The target is a recombinase from Eubacteriales.

Target sequence: MKKQKSILQNQSKKQCYLCMVLYGDYSYKYVEDHHIFFGTSNRKNSEKHGFKVNLCLGHHRESNEAVHNNRETDLLLKKMCQEEYEKTHTRQEFVQIIGKSYLGGEFVRT

Starting binder sequence: GRRRIRALARDMAALLLRSRRYSRRTARALRRIARKYRLTETEALILKMAVSRTLRAAARAGRPASPREARRFYNFVVRFMGFMEQ

Predicted starting complex, target first:
């Protein structure tokens, strides 16, 4: 299967997506590829649709803020990914791919 | 607009400076700011995480957030919101 391009970042640049978003830190560093939606089916769907980002060790698995150790971090990535996909697709299309929506919560919508 | 973004950043920095820790009062103030500026769910979550991060660091240092920390936070809000509105 061909590697799909991320819809969120240029992954050929070794920058951590969450370092950029949360800290404004664009430095190059060691990163790992993170598929945003988990599970055997949804990992394949994440690759197929580019629902993936580069994360440094601290944001991937080695800190209290890491996606695997922090529900808010995990939800942030899922919400950002869905928002990006919905710029050119419907929410129903996203739900068909992933099985649920992560948007439509407590905050005022635009 | 740039005027709206700066107003948001001022309100966020003021919240930071008057908060000793991330509390229920802080959360209510954040929800009010999110409504005032019509923030998306993602924008509100990122700003919540940034406020919580900054307050946690100040608490570990045994003091309230400093003017320098508030200025860095203001600049982050302006930069982040400028990026999101492009």
């Amino acid at each position: 299967m061909k590697k799909q391009k991320s819809i969120l970042q240029n992954q050929s640049k070794k920058q951590c997506y969450l370092c950029m978003v949360l800290y404004g830190d664009y430095s190059y560093k060691y990163v790992e590829d993170h598929h945003i939606f988990f599970g055997t089916s949804n990992r394949k769907n994440s690759e197929k649709h580019g629902f993936k980002v580069n994360l440094c060790l601290g944001h991937h698995r080695e800190s209290n803020e890491a996606v695997h150790n922090n529900r808010e971090t995990d939800l942030l990535l899922k919400k950002m990914c869905q928002e990006e996909y919905e710029k050119t697709h419907t929410r129903q299309e996203f739900v068909q791919i992933i099985g649920k929506s992560y948007l439509g919560g407590e905050f005022v919508r635009t | 607009g740039r005027r709206r973004i700066r107003a948001l950043a001022r309100d966020m920095a003021a919240l930071l400076l008057r908060s000793r820790r991330y509390s229920r009062r802080t959360a209510r103030a954040l929800r009010r700011i999110a409504r005032k500026y019509r923030l998306t769910e993602t924008e509100a979550l990122i700003l919540k995480m940034a406020v919580s991060r900054t307050l946690r660091a100040a608490a570990r240092a045994g003091r309230p957030a400093s003017p320098r920390e508030a200025r860095r936070f203001y600049n982050f809000v302006v930069r982040f919101m400028g990026f999101m509105e492009q």

All structures and binding effects described here are computed predictions, not laboratory measurements.

With L45M+R53M, the binder is predicted to bind less tightly than its parent, the starting design. In the parent's helix 3, L45 rests against target L76 and K79, while R53 hydrogen-bonds to the backbone of target L22 and lies against Y23. Methionine cannot make that hydrogen bond, a plausible cost, but the variant has no reliable modelled pose and the two mutations cannot be judged separately.

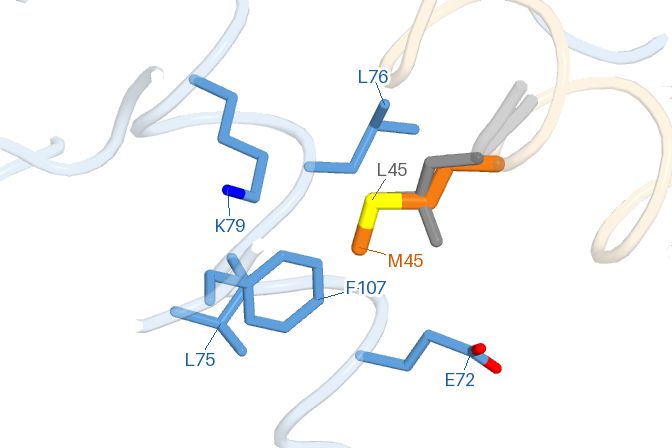
L45M beside target E72, L76 and K79, with the old side chain gray, the new one orange and target residues blue. Throughout, dashed lines are the polar contacts of just the one model drawn; the discussion ignores those that don't recur across predictions.

Between the parent and the R53Y variant, the better predicted binder is the parent, by a wide margin. Tyrosine replaces a flexible, charged hydrogen-bond donor with a rigid ring. The variant cannot be placed on the target with confidence, but the result suggests that a ring is a poor substitute for arginine's reach past target Y23 to the L22 backbone.

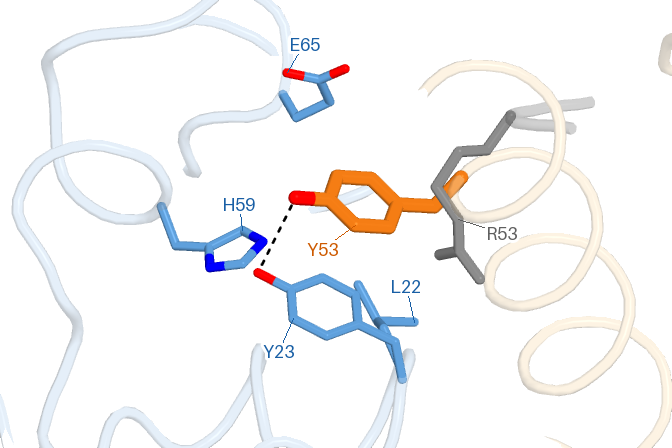
R53Y with target L22, Y23, H59 and E65.

One would expect the T42W variant to bind far more weakly than the parent. Binder T42, early in helix 3, touches target M80 and hydrogen-bonds to E83. Tryptophan removes the hydroxyl and adds a large indole, probably too large for a spot where the helix runs close to the target. No dependable pose emerges to confirm this.

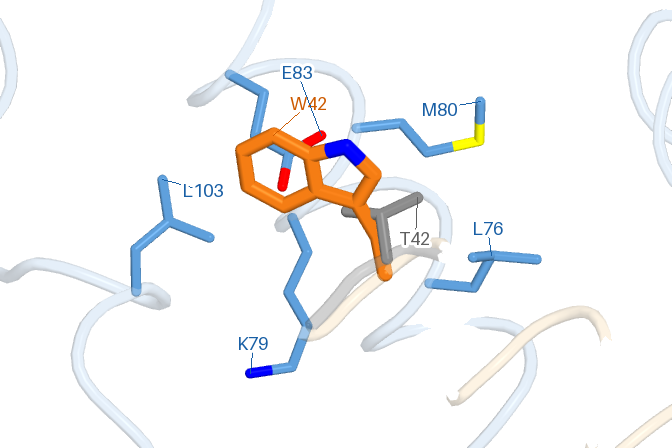
T42W laid onto the parent's pose, near target K79, M80 and E83.

With R79F, the modelled binder holds the target about as tightly as before. In helix 4, R79 leans on target Y26. Phenylalanine keeps that contact and adds target G24, while binder F83 comes against target V21. The positive charge seems dispensable, yet the extra packing brings no clear benefit, and the parent is retained.

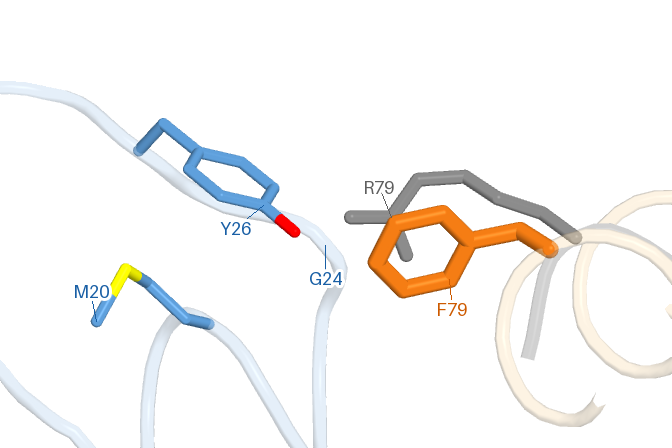
R79F with target M20, G24 and Y26.

Between the parent and the R38L variant, the prediction favors neither. Position 38 lies in a binder loop, where neither arginine nor leucine makes lasting contact with the target. Binder F76 gains a contact with target Y23, to no evident effect.

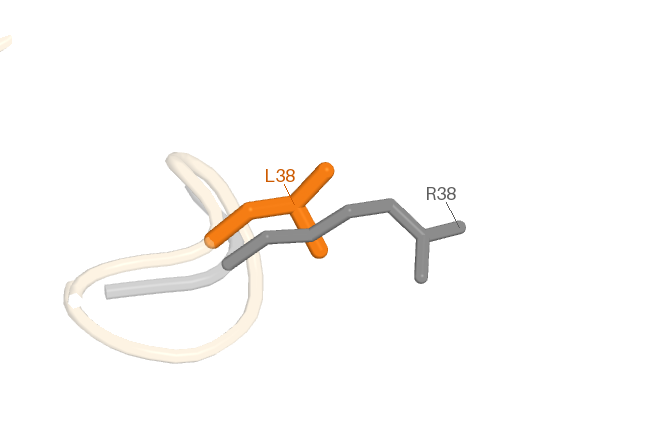
R38L, with no target residue near enough to draw.

The R38Q variant is expected to bind about as tightly as the parent. Glutamine also stays free of the target. Charged, hydrophobic and neutral polar side chains thus fare alike here, suggesting that this loop position has little part in recognition.

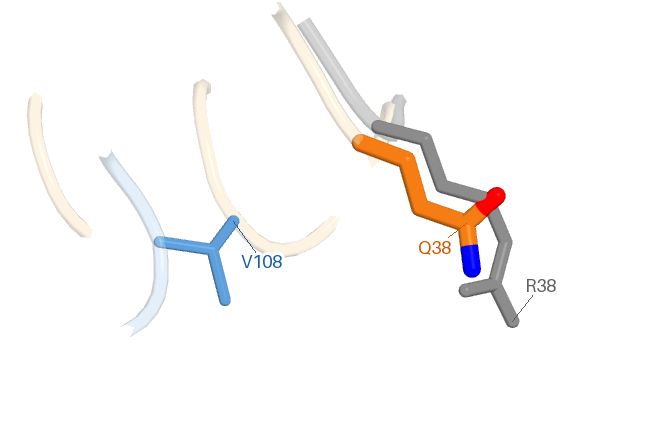
R38Q with target V108.

With I46V, the binder is predicted to bind more tightly, and this variant becomes the parent. In helix 3, I46 meets a hydrophobic patch formed by target V21, L22, L76 and M80. Valine, shorter by a carbon, keeps only L22 and L76. It remains branched and nonpolar, and its smaller size may let the helix settle more comfortably, though the contacts alone do not explain the gain.

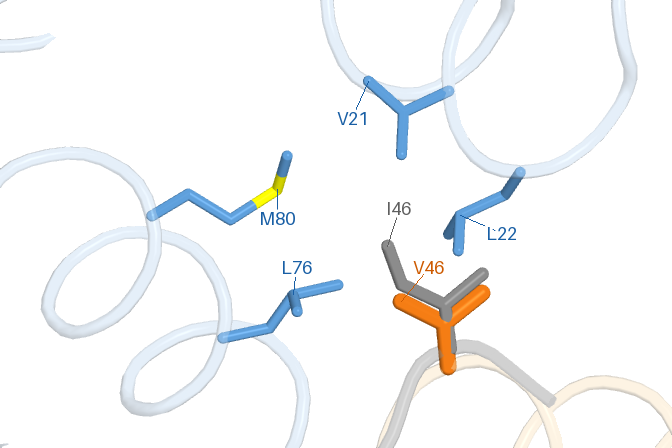
I46V with target V21, L22, L76 and M80.

Of the parent and its E41R variant, the parent is by far the better predicted binder. Near the start of helix 3, E41 forms a salt bridge with target K79 and a hydrogen bond to the G104 backbone. Arginine makes no persistent contact, and the salt bridge from binder K48 to target E72 also disappears. Placing a positive charge near K79 probably unsettles this region. New contacts from binder F76 and F83 to target Y23 and Y17, respectively, do not compensate.

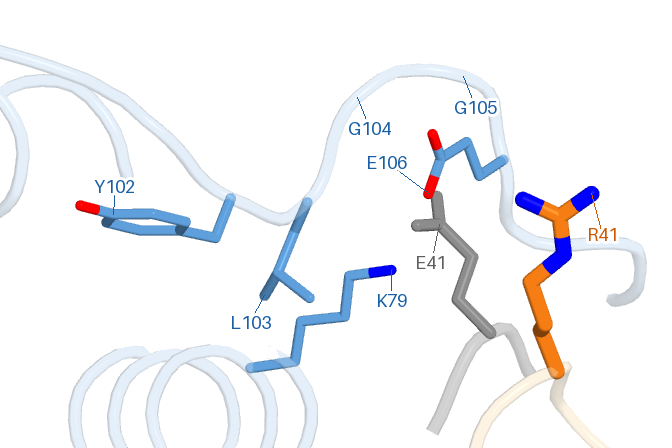
E41R with target K79, L103, G104 and G105.

One would expect the L45H variant to bind more weakly than the parent. Binder L45 lies against target E72, L76 and K79. Histidine keeps E72 and L76, and even hydrogen-bonds to the side chain and backbone of E72, but loses K79. Elsewhere, binder M84 reaches target M80. The new hydrogen bonds may not repay the cost of taking a polar ring out of water and setting it against target L76.

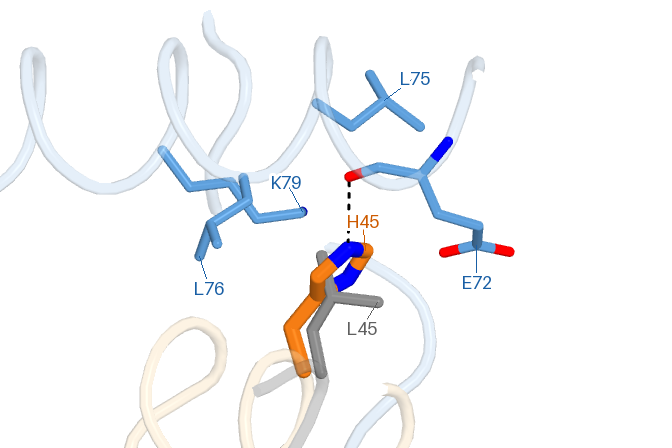
L45H with target E72, L75, L76 and K79.

With T42F+V46Y, the binder is predicted to bind far less tightly, and in a different pose. Binder position 42 leaves target M80 and E83 for N70, E72 and T73. At position 46, tyrosine keeps target L22 but trades L76 for Y23, E65 and a hydrogen bond to H59. The original site apparently cannot accommodate both rings, and the new contacts belong to a poorer arrangement.

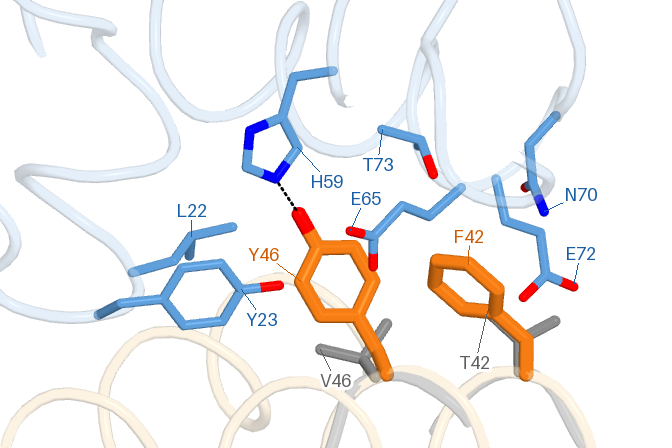
T42F+V46Y, with the parent laid onto the new pose, near target L22, Y23, H59, E65, N70, E72 and T73.

Between the parent and the E41W+F76E variant, the better predicted binder is the parent. Binder W41 rests on target K79 and F107 but gives up the salt bridge and the hydrogen bond to G104. In helix 4, E76 loses the contact that phenylalanine makes with target L22. Binder M49 shifts from target L76 to L22, and binder R79 bonds to the backbone of target M20 and V21. Either mutation could account for the decline, since each removes a chemically well-matched pairing.

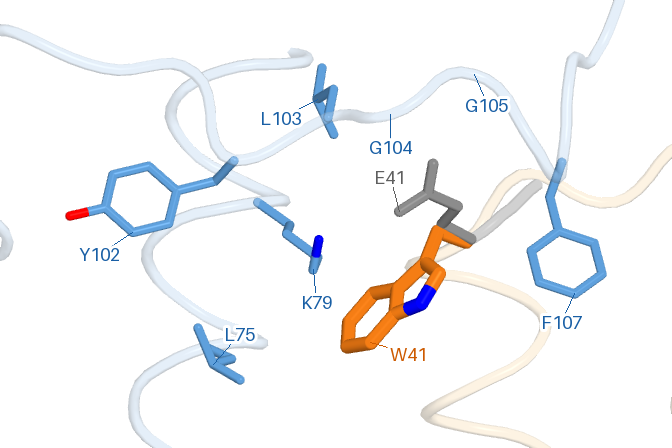
E41W with target K79, G104 and F107.

The T42S variant is expected to bind far more tightly than the parent, and takes its place. Serine preserves threonine's contact with target M80 and its hydrogen bond to E83, and adds a contact with K79. The binder backbone at both S42 and E41 now hydrogen-bonds to target E83, and binder M84 meets target M80. Removing a methyl group probably lets the start of helix 3 draw closer, offering its free backbone NH groups to the carboxylate.

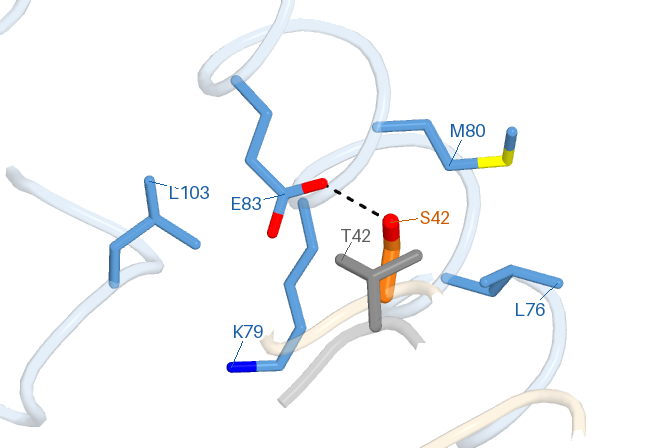
T42S with target K79, M80 and E83.

With F83L, predicted binding is about as tight as the parent's. In helix 4, F83 sits against target V21, whereas leucine only grazes Y26. The contact with V21 seems to contribute little in this setting, but leucine offers no advantage and phenylalanine stays.

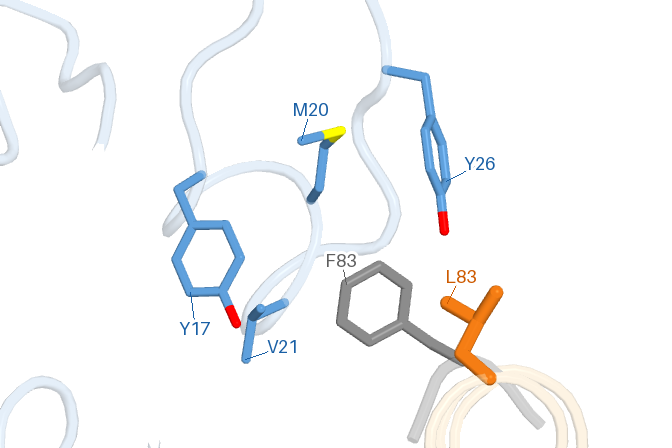
F83L with target Y17, M20, V21 and Y26.

Of the parent and the S42F variant, the prediction strongly favors the parent. Phenylalanine has no hydroxyl for target E83 and needs much more room than serine occupies beside K79 and M80. No trustworthy pose is obtained, so crowding remains an inference, but it agrees with the other aromatic replacements at binder position 42.

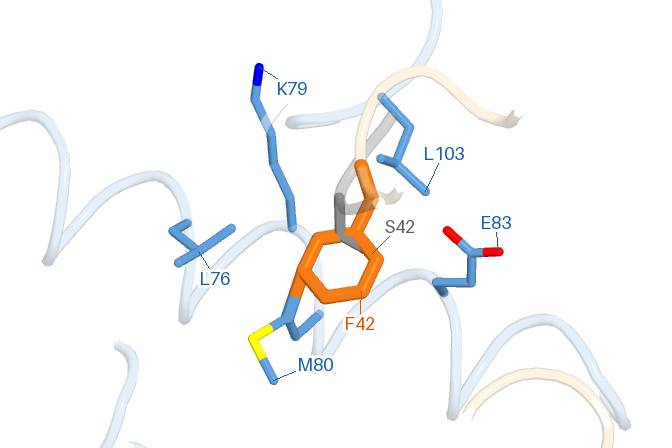
S42F with target L76, K79, M80 and E83.

One would expect the G1N+T54V variant to bind about as tightly as the parent. Position 1 is the binder's amino terminus and position 54 lies in helix 3. Neither engages the target steadily before or after mutation, and neither change is kept.

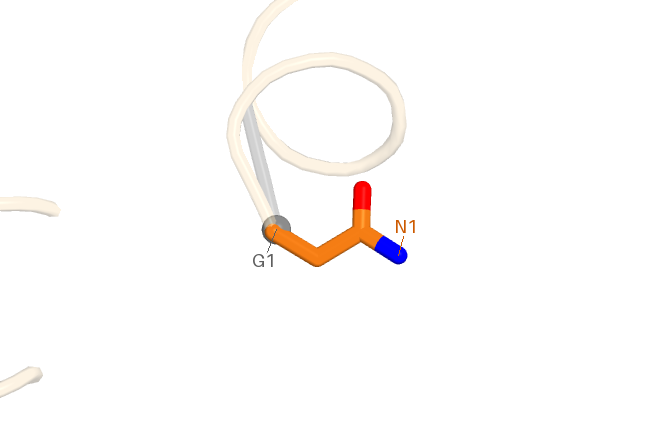
G1N, with no target residue near enough to draw.

With V51L+R79N, the binder is predicted to bind more tightly, and both mutations pass into the parent. In helix 4, N79 exchanges arginine's contact with target G24 for a hydrogen bond to Y26. Position 51, in helix 3, has no lasting target contact as either valine or leucine. Packing also spreads: binder V46 reaches target V21, binder F76 reaches target Y23, and binder F83 reaches target M20. The short amide may allow a closer approach, or leucine may adjust how the binder's helices sit together. Neither mutation is tested alone, so the credit cannot be assigned.

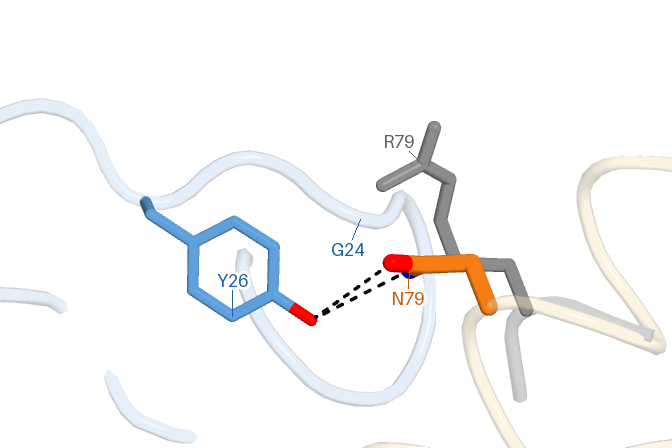
R79N with target G24 and Y26.

Between the parent and the R31L+R53I variant, the parent is much the better predicted binder. In helix 2, L31 meets target F107 and V108, where arginine has no steady partner. Binder Y22, R24 and L45 also gain target R109, T110 and K79, respectively. Binder I53, however, loses both the bond to the target L22 backbone and the contact with Y23, and binder V46, M49 and F76 part from target V21, L22 and Y23. Losing this segment seems to outweigh the gains, consistent with the other R53 replacements, although R31L may contribute.

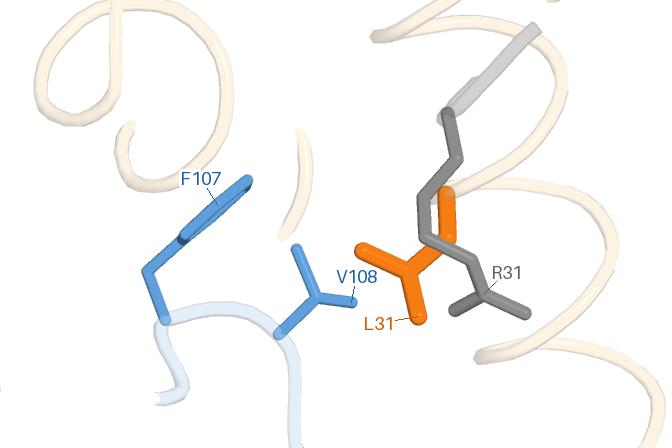
R31L with target F107 and V108.

The A27S variant is expected to bind about as tightly as the parent. In helix 2, A27 makes no steady target contact, and serine merely brushes target R109. So marginal a contact presumably adds little, and the mutation is not kept.

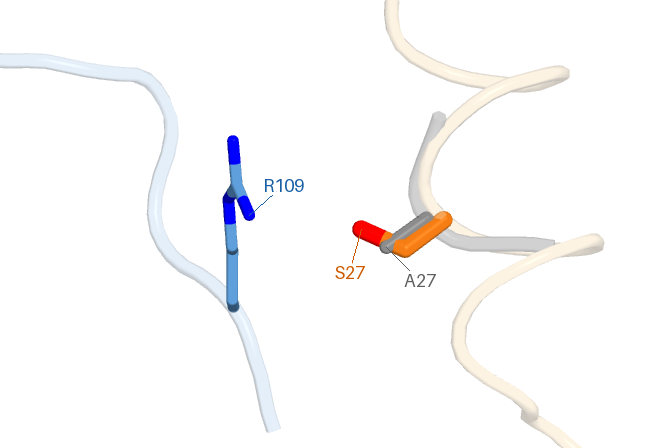
A27S with target R109.

The highest-ranked design of the series carries T42S+I46V+V51L+R79N. It is predicted to bind far better than the starting design, and its interface is modelled with confidence.

Final binder sequence: GRRRIRALARDMAALLLRSRRYSRRTARALRRIARKYRLTESEALVLKMALSRTLRAAARAGRPASPREARRFYNFVVNFMGFMEQ

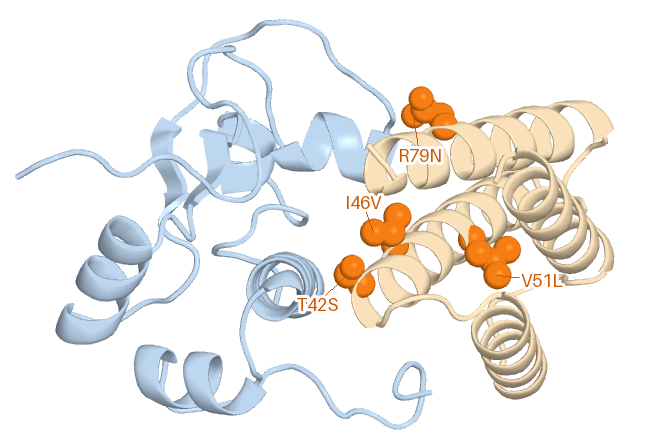
The final complex, with the target pale blue, the binder pale orange and the side chains of T42S+I46V+V51L+R79N as orange spheres.

The predictions favor a binder whose helix 3 fits closely against the target, with polar anchors on either side of a hydrophobic middle. At one end, acidic E41 pairs with target K79 and the G104 backbone, while a small hydroxyl side chain at position 42, serine in preference to threonine, joins the binder backbone in engaging target E83. At the other, R53 reaches the backbone of target L22 and lies along Y23. Between them, nonpolar L45, V46 and M49 cover the patch around target L22 and L76, with valine preferred to isoleucine at 46. Binder K48 pairs with target E72 and binder A44 touches target F107, though neither position is varied.

Helix 4 extends the interface, laying F76, F80, F83 and M84 over target Y17, M20 to Y23, Y26 and M80. It tolerates leucine at 83 and phenylalanine at 79, and the favored form has N79 bonded to target Y26, in company with binder L51. The predictions argue against aromatic bulk at binder position 42, a positive charge at 41, histidine at 45 and replacement of R53. Tyrosine at 46, tryptophan at 41 and glutamate at 76 are also suspect, though seen only in paired mutations. The changes tried at peripheral positions 1, 27, 38 and 54 leave predicted binding essentially unchanged.